A tryptophan on a β-strand is the most distinctive residue of this site, which belongs to a DUF2442 domain-containing protein from Gammaproteobacteria. Our binder is an 87-residue minibinder. All structures are computed, and every statement about binding is a prediction from a modelled interface, not a measurement.

Target sequence: MTSLNSTNFNMSIDVKFAQAFELEIWVKTNAGHRIIQLNSRDEHTAACTDDAPYIECGLDAALHDEEWHTLSGNLAAFVSAISGLTLQKVQSIIVRGNGRVDNITLSP

Starting binder: MKEELIKKLKELGKNDREIKELLSGNAIDIIQYSYEESEEDKKEREKFIKELMSDKEISDEEFKEKMLNFFIDFYKKRGKFELRRYR

This is the structural model for those sequences.
Amino acid sequence: MTSLNSTNFNMSIDVKFAQAFELEIWVKTNAGHRIIQLNSRDEHTAACTDDAPYIECGLDAALHDEEWHTLSGNLAAFVSAISGLTLQKVQSIIVRGNGRVDNITLSP
Amino acid sequence: MKEELIKKLKELGKNDREIKELLSGNAIDIIQYSYEESEEDKKEREKFIKELMSDKEISDEEFKEKMLNFFIDFYKKRGKFELRRYR
Repeated sequence: MTSLNSTNFNMSIDVKFAQAFELEIWVKTNAGHRIIQLNSRDEHTAACTDDAPYIECGLDAALHDEEWHTLSGNLAAFVSAISGLTLQKVQSIIVRGNGRVDNITLSP
Repeated sequence: MKEELIKKLKELGKNDREIKELLSGNAIDIIQYSYEESEEDKKEREKFIKELMSDKEISDEEFKEKMLNFFIDFYKKRGKFELRRYR
């Protein structure tokens, strides 16, 4: 039996920023749409909050050091661990910031 | 609606094939902008998001259409904006 909802949710993205940036992953879950917000602001903690429709986590501020960095993770596991929801679909990826992104992939 | 979004995508320089792919049910769009939002801009965006997310019966296609229609207008007039499709 194939689990259609658990495939292609491993996300990888390469980023190069000189300043704080924010990455949003817009997803559909079994309880509706959610926005996973990741930001590299110095003021933001690494702890995650779940305040629907937002799932917000901090990134290491060292990520905006003008070097290439790879961010990766399993989106379904992330959503389940933080909100207890089942990820069904990735709809959009939004990048806020003046920098570069490359090699965006979604894989099993 | 869909015709309005198609006009906006053409104004962004997308050709017919790119538009068809962006509007397909399998597409994942990538949006990037480098504009620093004022508090008023953030509030407007968050109000739109709250309204969009309140429709529990919206189809995936209609959700994407509303999202793209809003963000194209919202960011195009405020700063640098880029829209790509995922692969």

In the starting model, binder helices 3 and 4 surround that tryptophan, target Trp26, with Ile49, Met53, Phe63, Met67 and Phe71. Binder residues 29 to 33 form a strand that pairs with the target backbone at Ile93, Val95 and Gly97. Each round mutates the incumbent, meaning the best binder so far.

Round 1 introduces p.Ile30Thr/p.Leu52Met/p.Phe63Lys, and predicted affinity falls sharply. Binder Phe63 lies against target Trp26, His33 and Gln91, whereas lysine keeps only His33. Binder Thr30 still meets target Ile104, and Met52 gains firmer contact with the tryptophan. Putting a charge in place of a ring is the likeliest cost, though the mutations are not tested separately. The starting design stays.

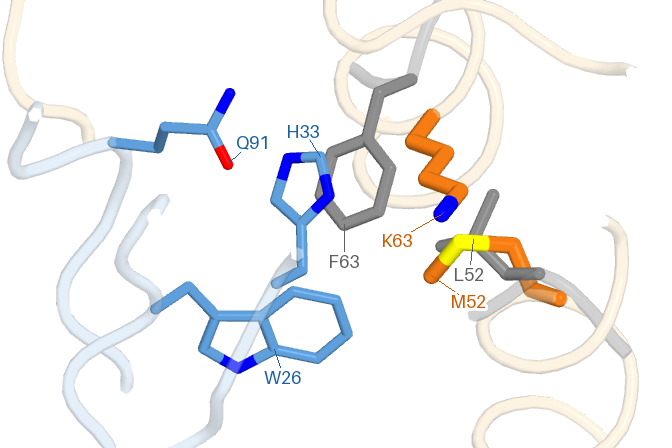
Binder p.Phe63Lys and p.Leu52Met beside target Trp26, His33 and Gln91, with old side chains gray, new ones orange and target residues blue. Each close-up shows one of several predicted models, with close polar atoms joined by dashes; the description keeps to bonds found in a majority of the models.

Round 2 tries p.Ser34Asp, which leaves predicted affinity about level. Either side chain rests against target Asn98, so this loop position appears to tolerate a negative charge without profiting from it. The mutation is not kept.

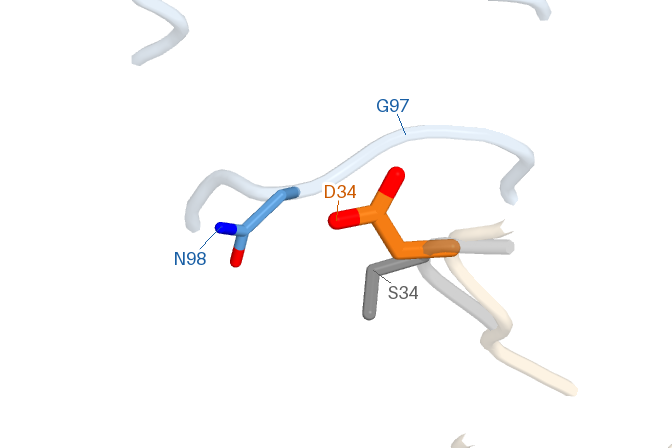
Binder p.Ser34Asp near target Gly97 and Asn98.

With p.Gln32Lys in round 3, the binder is predicted to bind about as tightly as before. Lysine preserves the contact with target Val95 and the hydrogen bond to the Gly99 backbone, and also reaches Arg100 and Val101. Meanwhile, binder Asp29 loses its hold on target Ser92. New contacts need not bring a net gain, and Gln32 remains.

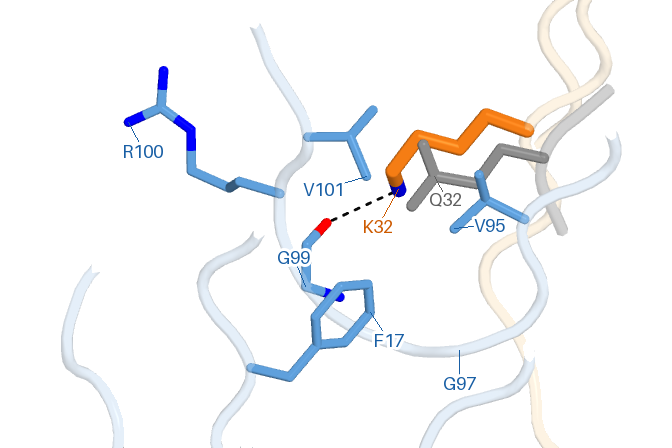
Binder p.Gln32Lys among target Val95, Gly99, Arg100 and Val101.

Round 4 combines p.Gly25Pro/p.Met53Phe/p.Tyr86Leu, and predicted affinity rises. Binder Phe53 keeps methionine's contacts with target Trp26, His33, Ile35 and Pro53, and adds Arg34. Binder Pro25 retains a backbone hydrogen bond to target Lys89. Binder Leu86 stays against target Ile104 and Leu106, giving up Thr105 and a hydrogen bond to the Leu106 backbone. A broad ring may cover the tryptophan patch better, and proline may stiffen its loop, but neither effect is isolated. All three mutations enter the incumbent.

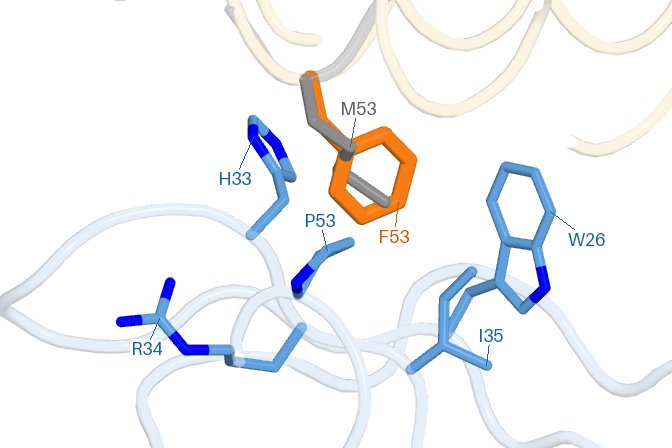
Binder p.Met53Phe with target Trp26, His33, Arg34, Ile35 and Pro53.

The round 5 variant, p.Gln32Met/p.Leu86Ile, is expected to be a weaker binder. Methionine touches target Val95 and Val101 but cannot donate glutamine's hydrogen bond to Gly99. Isoleucine, which branches closer to the backbone than leucine, keeps target Ile104 and loses Leu106. Either loss could matter, and both mutations are dropped.

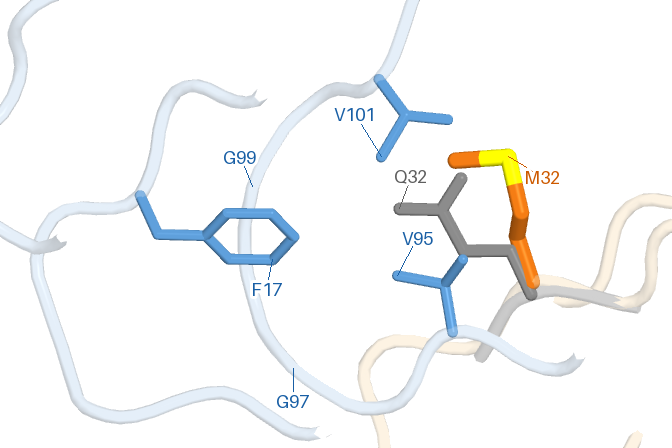
Binder p.Gln32Met near target Val95, Gly97, Gly99 and Val101.

Round 6 makes p.Ser38Thr, and predicted affinity hardly moves. Neither residue makes lasting contact with the target from this loop, so the incumbent stands.

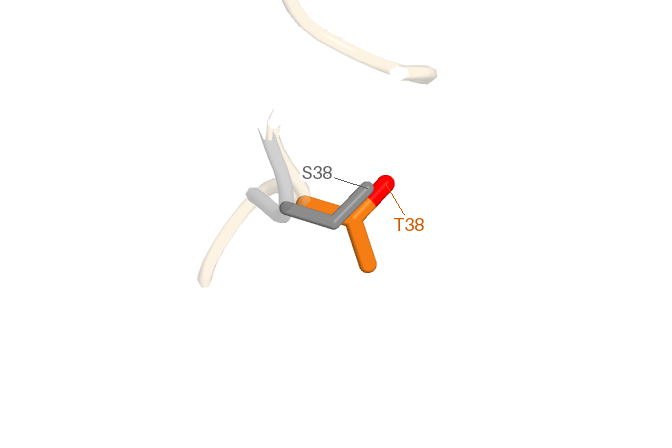
Binder p.Ser38Thr, with no target residue close enough to draw.

In round 7, p.Ser34Asn/p.Phe53Thr leaves predicted affinity essentially unchanged. Binder Asn34 still meets target Asn98. The small Thr53 keeps target His33 and Pro53 but loses Trp26, Arg34 and Ile35. Elsewhere, binder Arg45 gains a salt bridge to target Glu24, and binder Asp60 settles against target Lys28, which may compensate. The variant is not adopted, but it shows that the ring at binder position 53 is not indispensable.

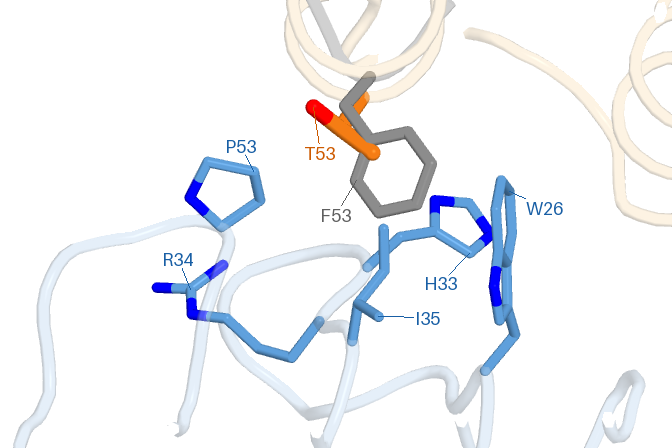
Binder p.Phe53Thr beside target Trp26, His33, Arg34, Ile35 and Pro53.

Round 8 brings p.Lys77Asp, and the design is predicted to bind more tightly. Neither side chain has a steady partner on the target, so the contacts do not explain the gain. Reversing the charge might improve longer-range electrostatics or steady the binder's loop. As the only mutation, Asp77 earns the credit and is carried forward.

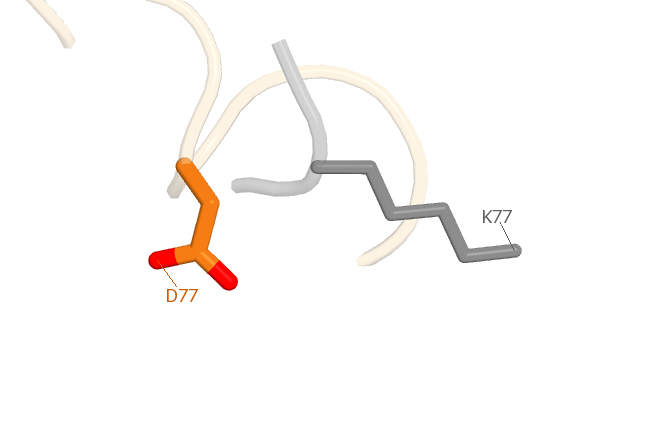
Binder p.Lys77Asp, with no target residue within drawing distance.

Round 9 tests p.Ile30Val/p.Tyr33Gln/p.Lys80Ser, with little change in predicted affinity. Binder Val30 only grazes target Ile93 and Ile104. Binder Gln33 loses tyrosine's packing against target Ile94 and Arg96 but preserves the backbone pairing. The hydrogen bonds from binder Lys80 and Gln32 to the target's glycine-containing loop disappear, while binder Arg45 and Tyr75 pick up target Arg96, perhaps offsetting the losses. The incumbent is retained.

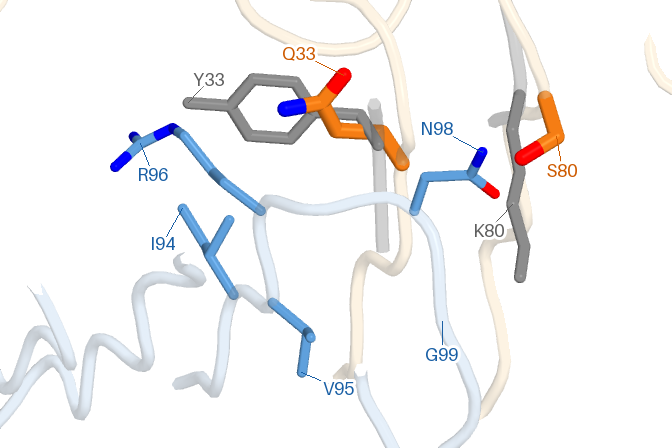
Binder p.Tyr33Gln and p.Lys80Ser with target Ile94, Val95, Arg96, Asn98 and Gly99.

For p.Pro25Leu/p.Phe53Tyr/p.Phe63Tyr in round 10, predicted affinity falls. Binder Tyr53 loses target Arg34, and binder Tyr63 exchanges contact with target His33 for a hydrogen bond to Ser92. The backbone of binder Leu25 bonds to target Asn5. Hydroxyl groups are costly to strip of water and may suit this largely nonpolar patch poorly, although losing the proline could also contribute. Nothing is kept.

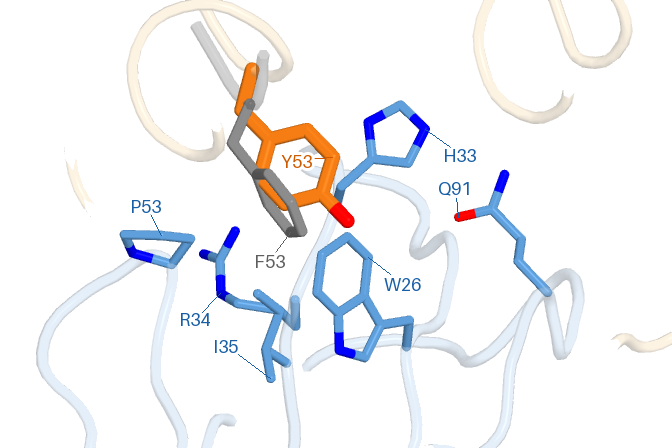
Binder p.Phe53Tyr among target Trp26, His33, Arg34, Ile35 and Pro53.

Round 11 applies p.Ala27Pro/p.Tyr33Glu/p.Phe53Leu, giving what is expected to be a much weaker binder. Binder Glu33 forms a salt bridge with target Arg96 but loses Ile94, and binder Leu53 no longer reaches target Trp26 or Arg34. Proline, like the alanine it replaces, merely brushes target Gln91. The new charge pair apparently cannot make up for the other changes, and the variant is discarded.

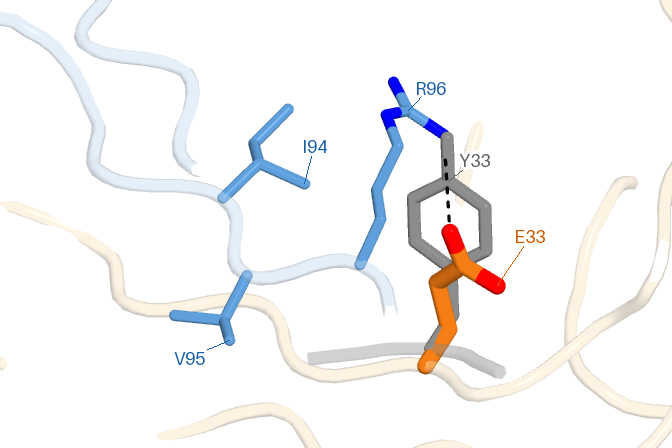
Binder p.Tyr33Glu alongside target Ile94, Val95 and Arg96.

With p.Pro25Tyr/p.Ile28Lys/p.Lys80Gln, round 12 sees predicted affinity fall steeply. Binder Ile28 nestles against target Val90, Ser92 and Ile93; lysine keeps Val90 and reaches Leu106 but loses the others. Binder Gln80 gives up the hydrogen bond to target Gly99, while the binder backbone at Tyr25 bonds to target Lys89. A charge among aliphatic side chains is a plausible, unproven cause. The incumbent holds.

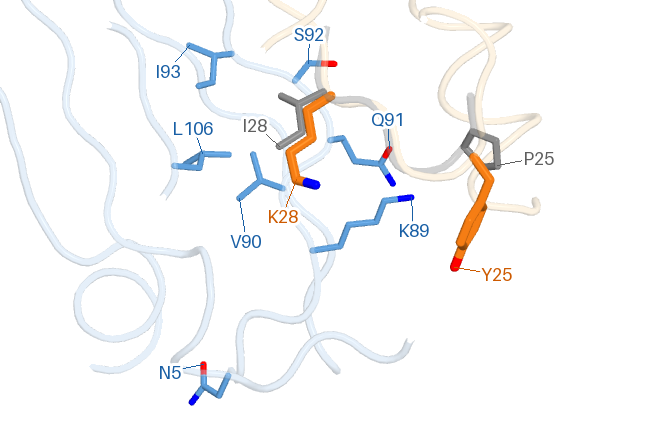
Binder p.Ile28Lys and p.Pro25Tyr near target Lys89, Val90, Ser92, Ile93 and Leu106.

Round 13, p.Ala27Ser, yields about the same predicted affinity. Both small residues only skim target Gln91, so the hydroxyl seems to add nothing, and alanine stays.

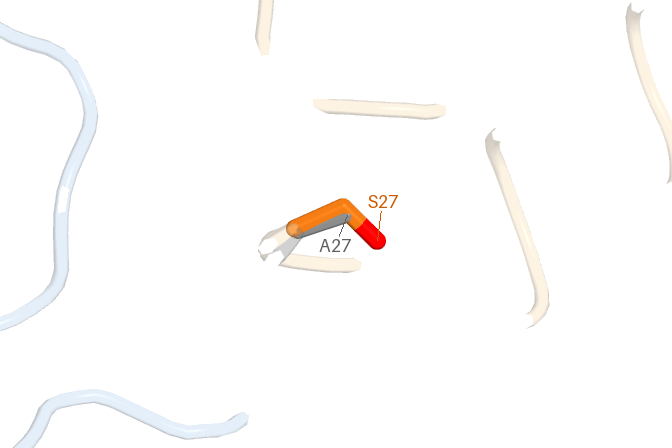
Binder p.Ala27Ser, with no target residue near enough to show.

In round 14, the p.Asp29Phe/p.Ser34Ile/p.Arg45Tyr variant is predicted to bind more weakly. Binder Phe29 adds contact with target Ser92 and a backbone hydrogen bond to Gln91, and binder Tyr45 bonds to target Glu24. Against that, binder Ile34 leaves target Asn98 and binder Ile28 slips off target Ile93. These mixed changes identify no single cause, and the mutations are set aside.

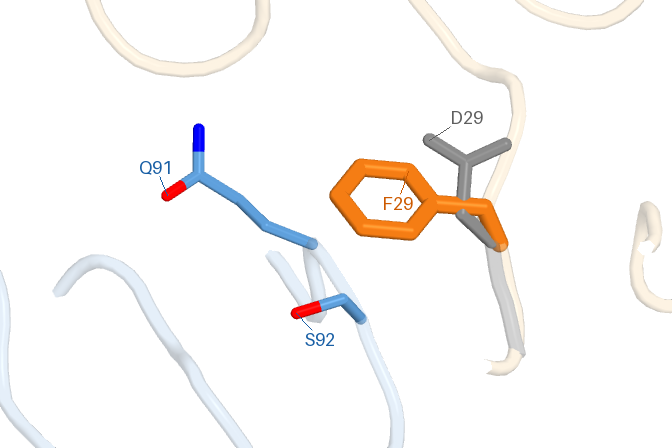
Binder p.Asp29Phe next to target Gln91 and Ser92.

Round 15 pairs p.Arg45Tyr/p.Phe71Gln, and predicted affinity falls. Binder Phe71 sits against both target Trp26 and Ile94, which glutamine scarcely reaches. Binder Tyr45 makes only glancing contacts. Losing the nonpolar cover is a reasonable explanation, but Tyr45 also features in the previous round's decline and may share the blame. Neither is adopted.

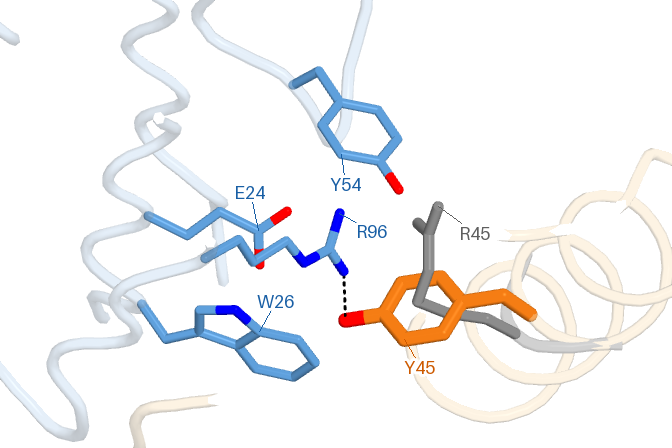
Binder p.Arg45Tyr with target Glu24, Trp26, Tyr54 and Arg96.

The p.Phe53Arg/p.Leu86Arg design of round 16 is predicted to bind far more weakly. Of phenylalanine's partners, binder Arg53 retains only target Pro53. Binder Arg86 abandons target Ile104 and Leu106 for Leu4. Both mutations put a charge where a hydrophobic side chain lay, which probably explains the size of the loss. The incumbent is unchanged.

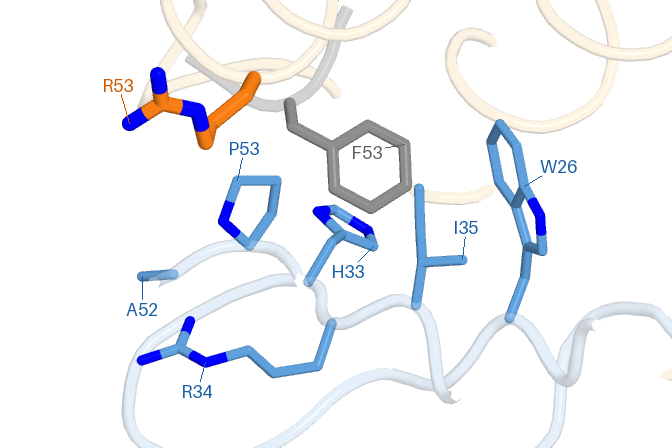
Binder p.Phe53Arg near target Trp26, His33, Arg34, Ile35 and Pro53.

Round 17 introduces p.Tyr35Arg/p.Phe53Ile/p.Phe63Val, and predicted affinity falls a long way. Binder Ile53 and Val63 both keep target His33 but lose Trp26, among other partners, and binder Arg35 finds no stable contact. The shorter, branched side chains seem unable to replace the rings together, even though binder Leu52 now meets the tryptophan. These mutations are dropped.

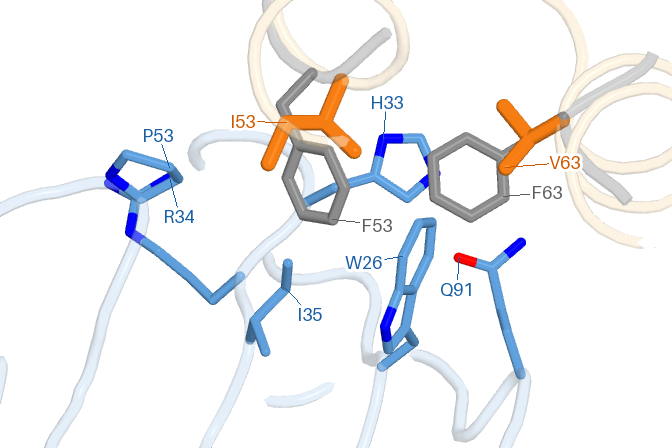
Binder p.Phe53Ile and p.Phe63Val with target Trp26, His33, Ile35, Pro53 and Gln91.

Round 18 makes p.Pro25Gly/p.Arg45Phe/p.Phe53Tyr, which is expected to be a far weaker binder. Binder Tyr53 loses target Arg34 and, this time, Trp26 as well. Binder Phe45 has no steady partner, and binder Gly25 bonds through its backbone to target Lys89. Poorer cover of the tryptophan and a more flexible loop may both contribute. The incumbent stays.

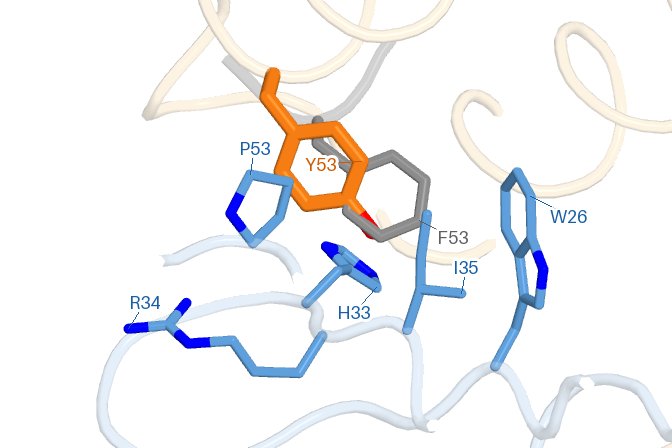
Binder p.Phe53Tyr beside target Trp26, His33, Arg34, Ile35 and Pro53.

In round 19, with p.Asp29Pro/p.Phe74Asn, predicted affinity rises. Binder Pro29 preserves the backbone hydrogen bond with target Ile93 and adds contact with Ser92. Binder position 74 has no lasting target contact before or after. Elsewhere, binder Ile30 gains target Ile93 and binder Asp60 bonds to target Gln91, while binder Tyr33 loses target Ile94. Proline may hold the start of the strand in a shape suited to pairing, but its effect cannot be separated from that of Asn74. Both are kept.

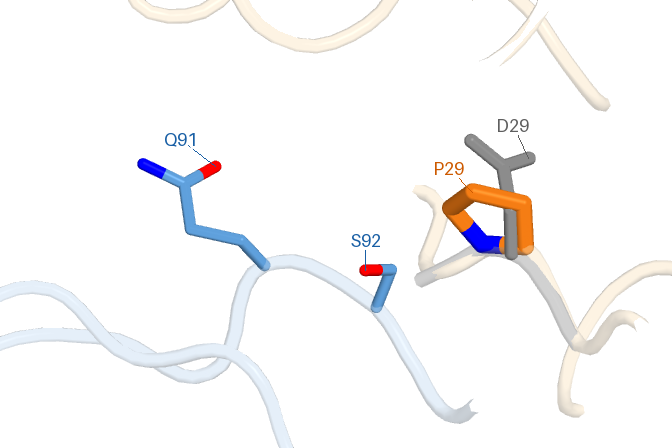
Binder p.Asp29Pro next to target Gln91 and Ser92.

The best design overall carries p.Gly25Pro/p.Asp29Pro/p.Met53Phe/p.Phe74Asn/p.Lys77Asp/p.Tyr86Leu and is predicted to bind far more tightly than the start, with a confidently modelled interface.

Final binder: MKEELIKKLKELGKNDREIKELLSPNAIPIIQYSYEESEEDKKEREKFIKELFSDKEISDEEFKEKMLNFFIDNYKDRGKFELRRLR

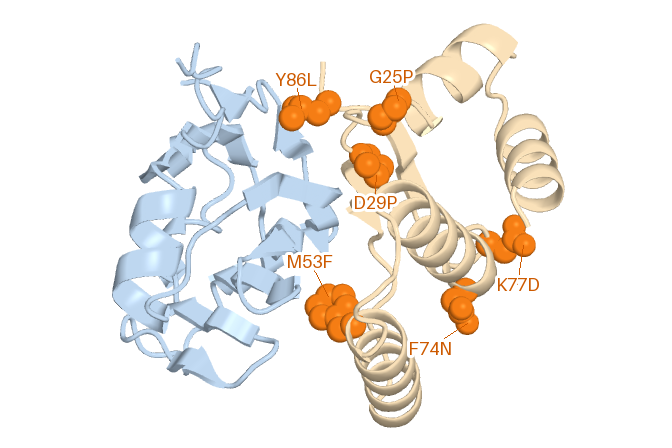
The whole final complex, with the target pale blue, the binder pale orange and side chains that differ from the start as orange spheres.

What does this target want? The predictions favor, first, hydrophobic cover for target Trp26 and its neighbours, supplied by binder Ile49, Phe53, Phe63 and Phe71. Every variant replacing Phe63 or Phe71 loses predicted affinity, always in company with other mutations. The same holds for tyrosine, leucine, isoleucine and arginine at binder position 53, although threonine is tolerated in one combination. At the edge of this patch, binder Asp60 forms salt bridges with target Lys28 and Lys89.

Second, they favor a binder strand paired with target Ile93, Val95 and Gly97. On the binder, that means proline at 29, isoleucines at 30 and 31, a hydrogen-bond donor at 32 and tyrosine at 33, supported by aliphatic Ile28 and Leu86 and preceded by Pro25 in the loop. Away from direct contact, binder Asp77 is the only mutation shown to raise predicted affinity by itself.

The predictions argue against positive charges at binder positions 28, 53, 63 and 86, aromatic replacements for binder Arg45, and trading nonpolar packing for a new salt bridge or hydrogen bond, though these warnings all come from combined mutations. Small polar substitutions at binder positions 27, 34 and 38 are expected to make little difference.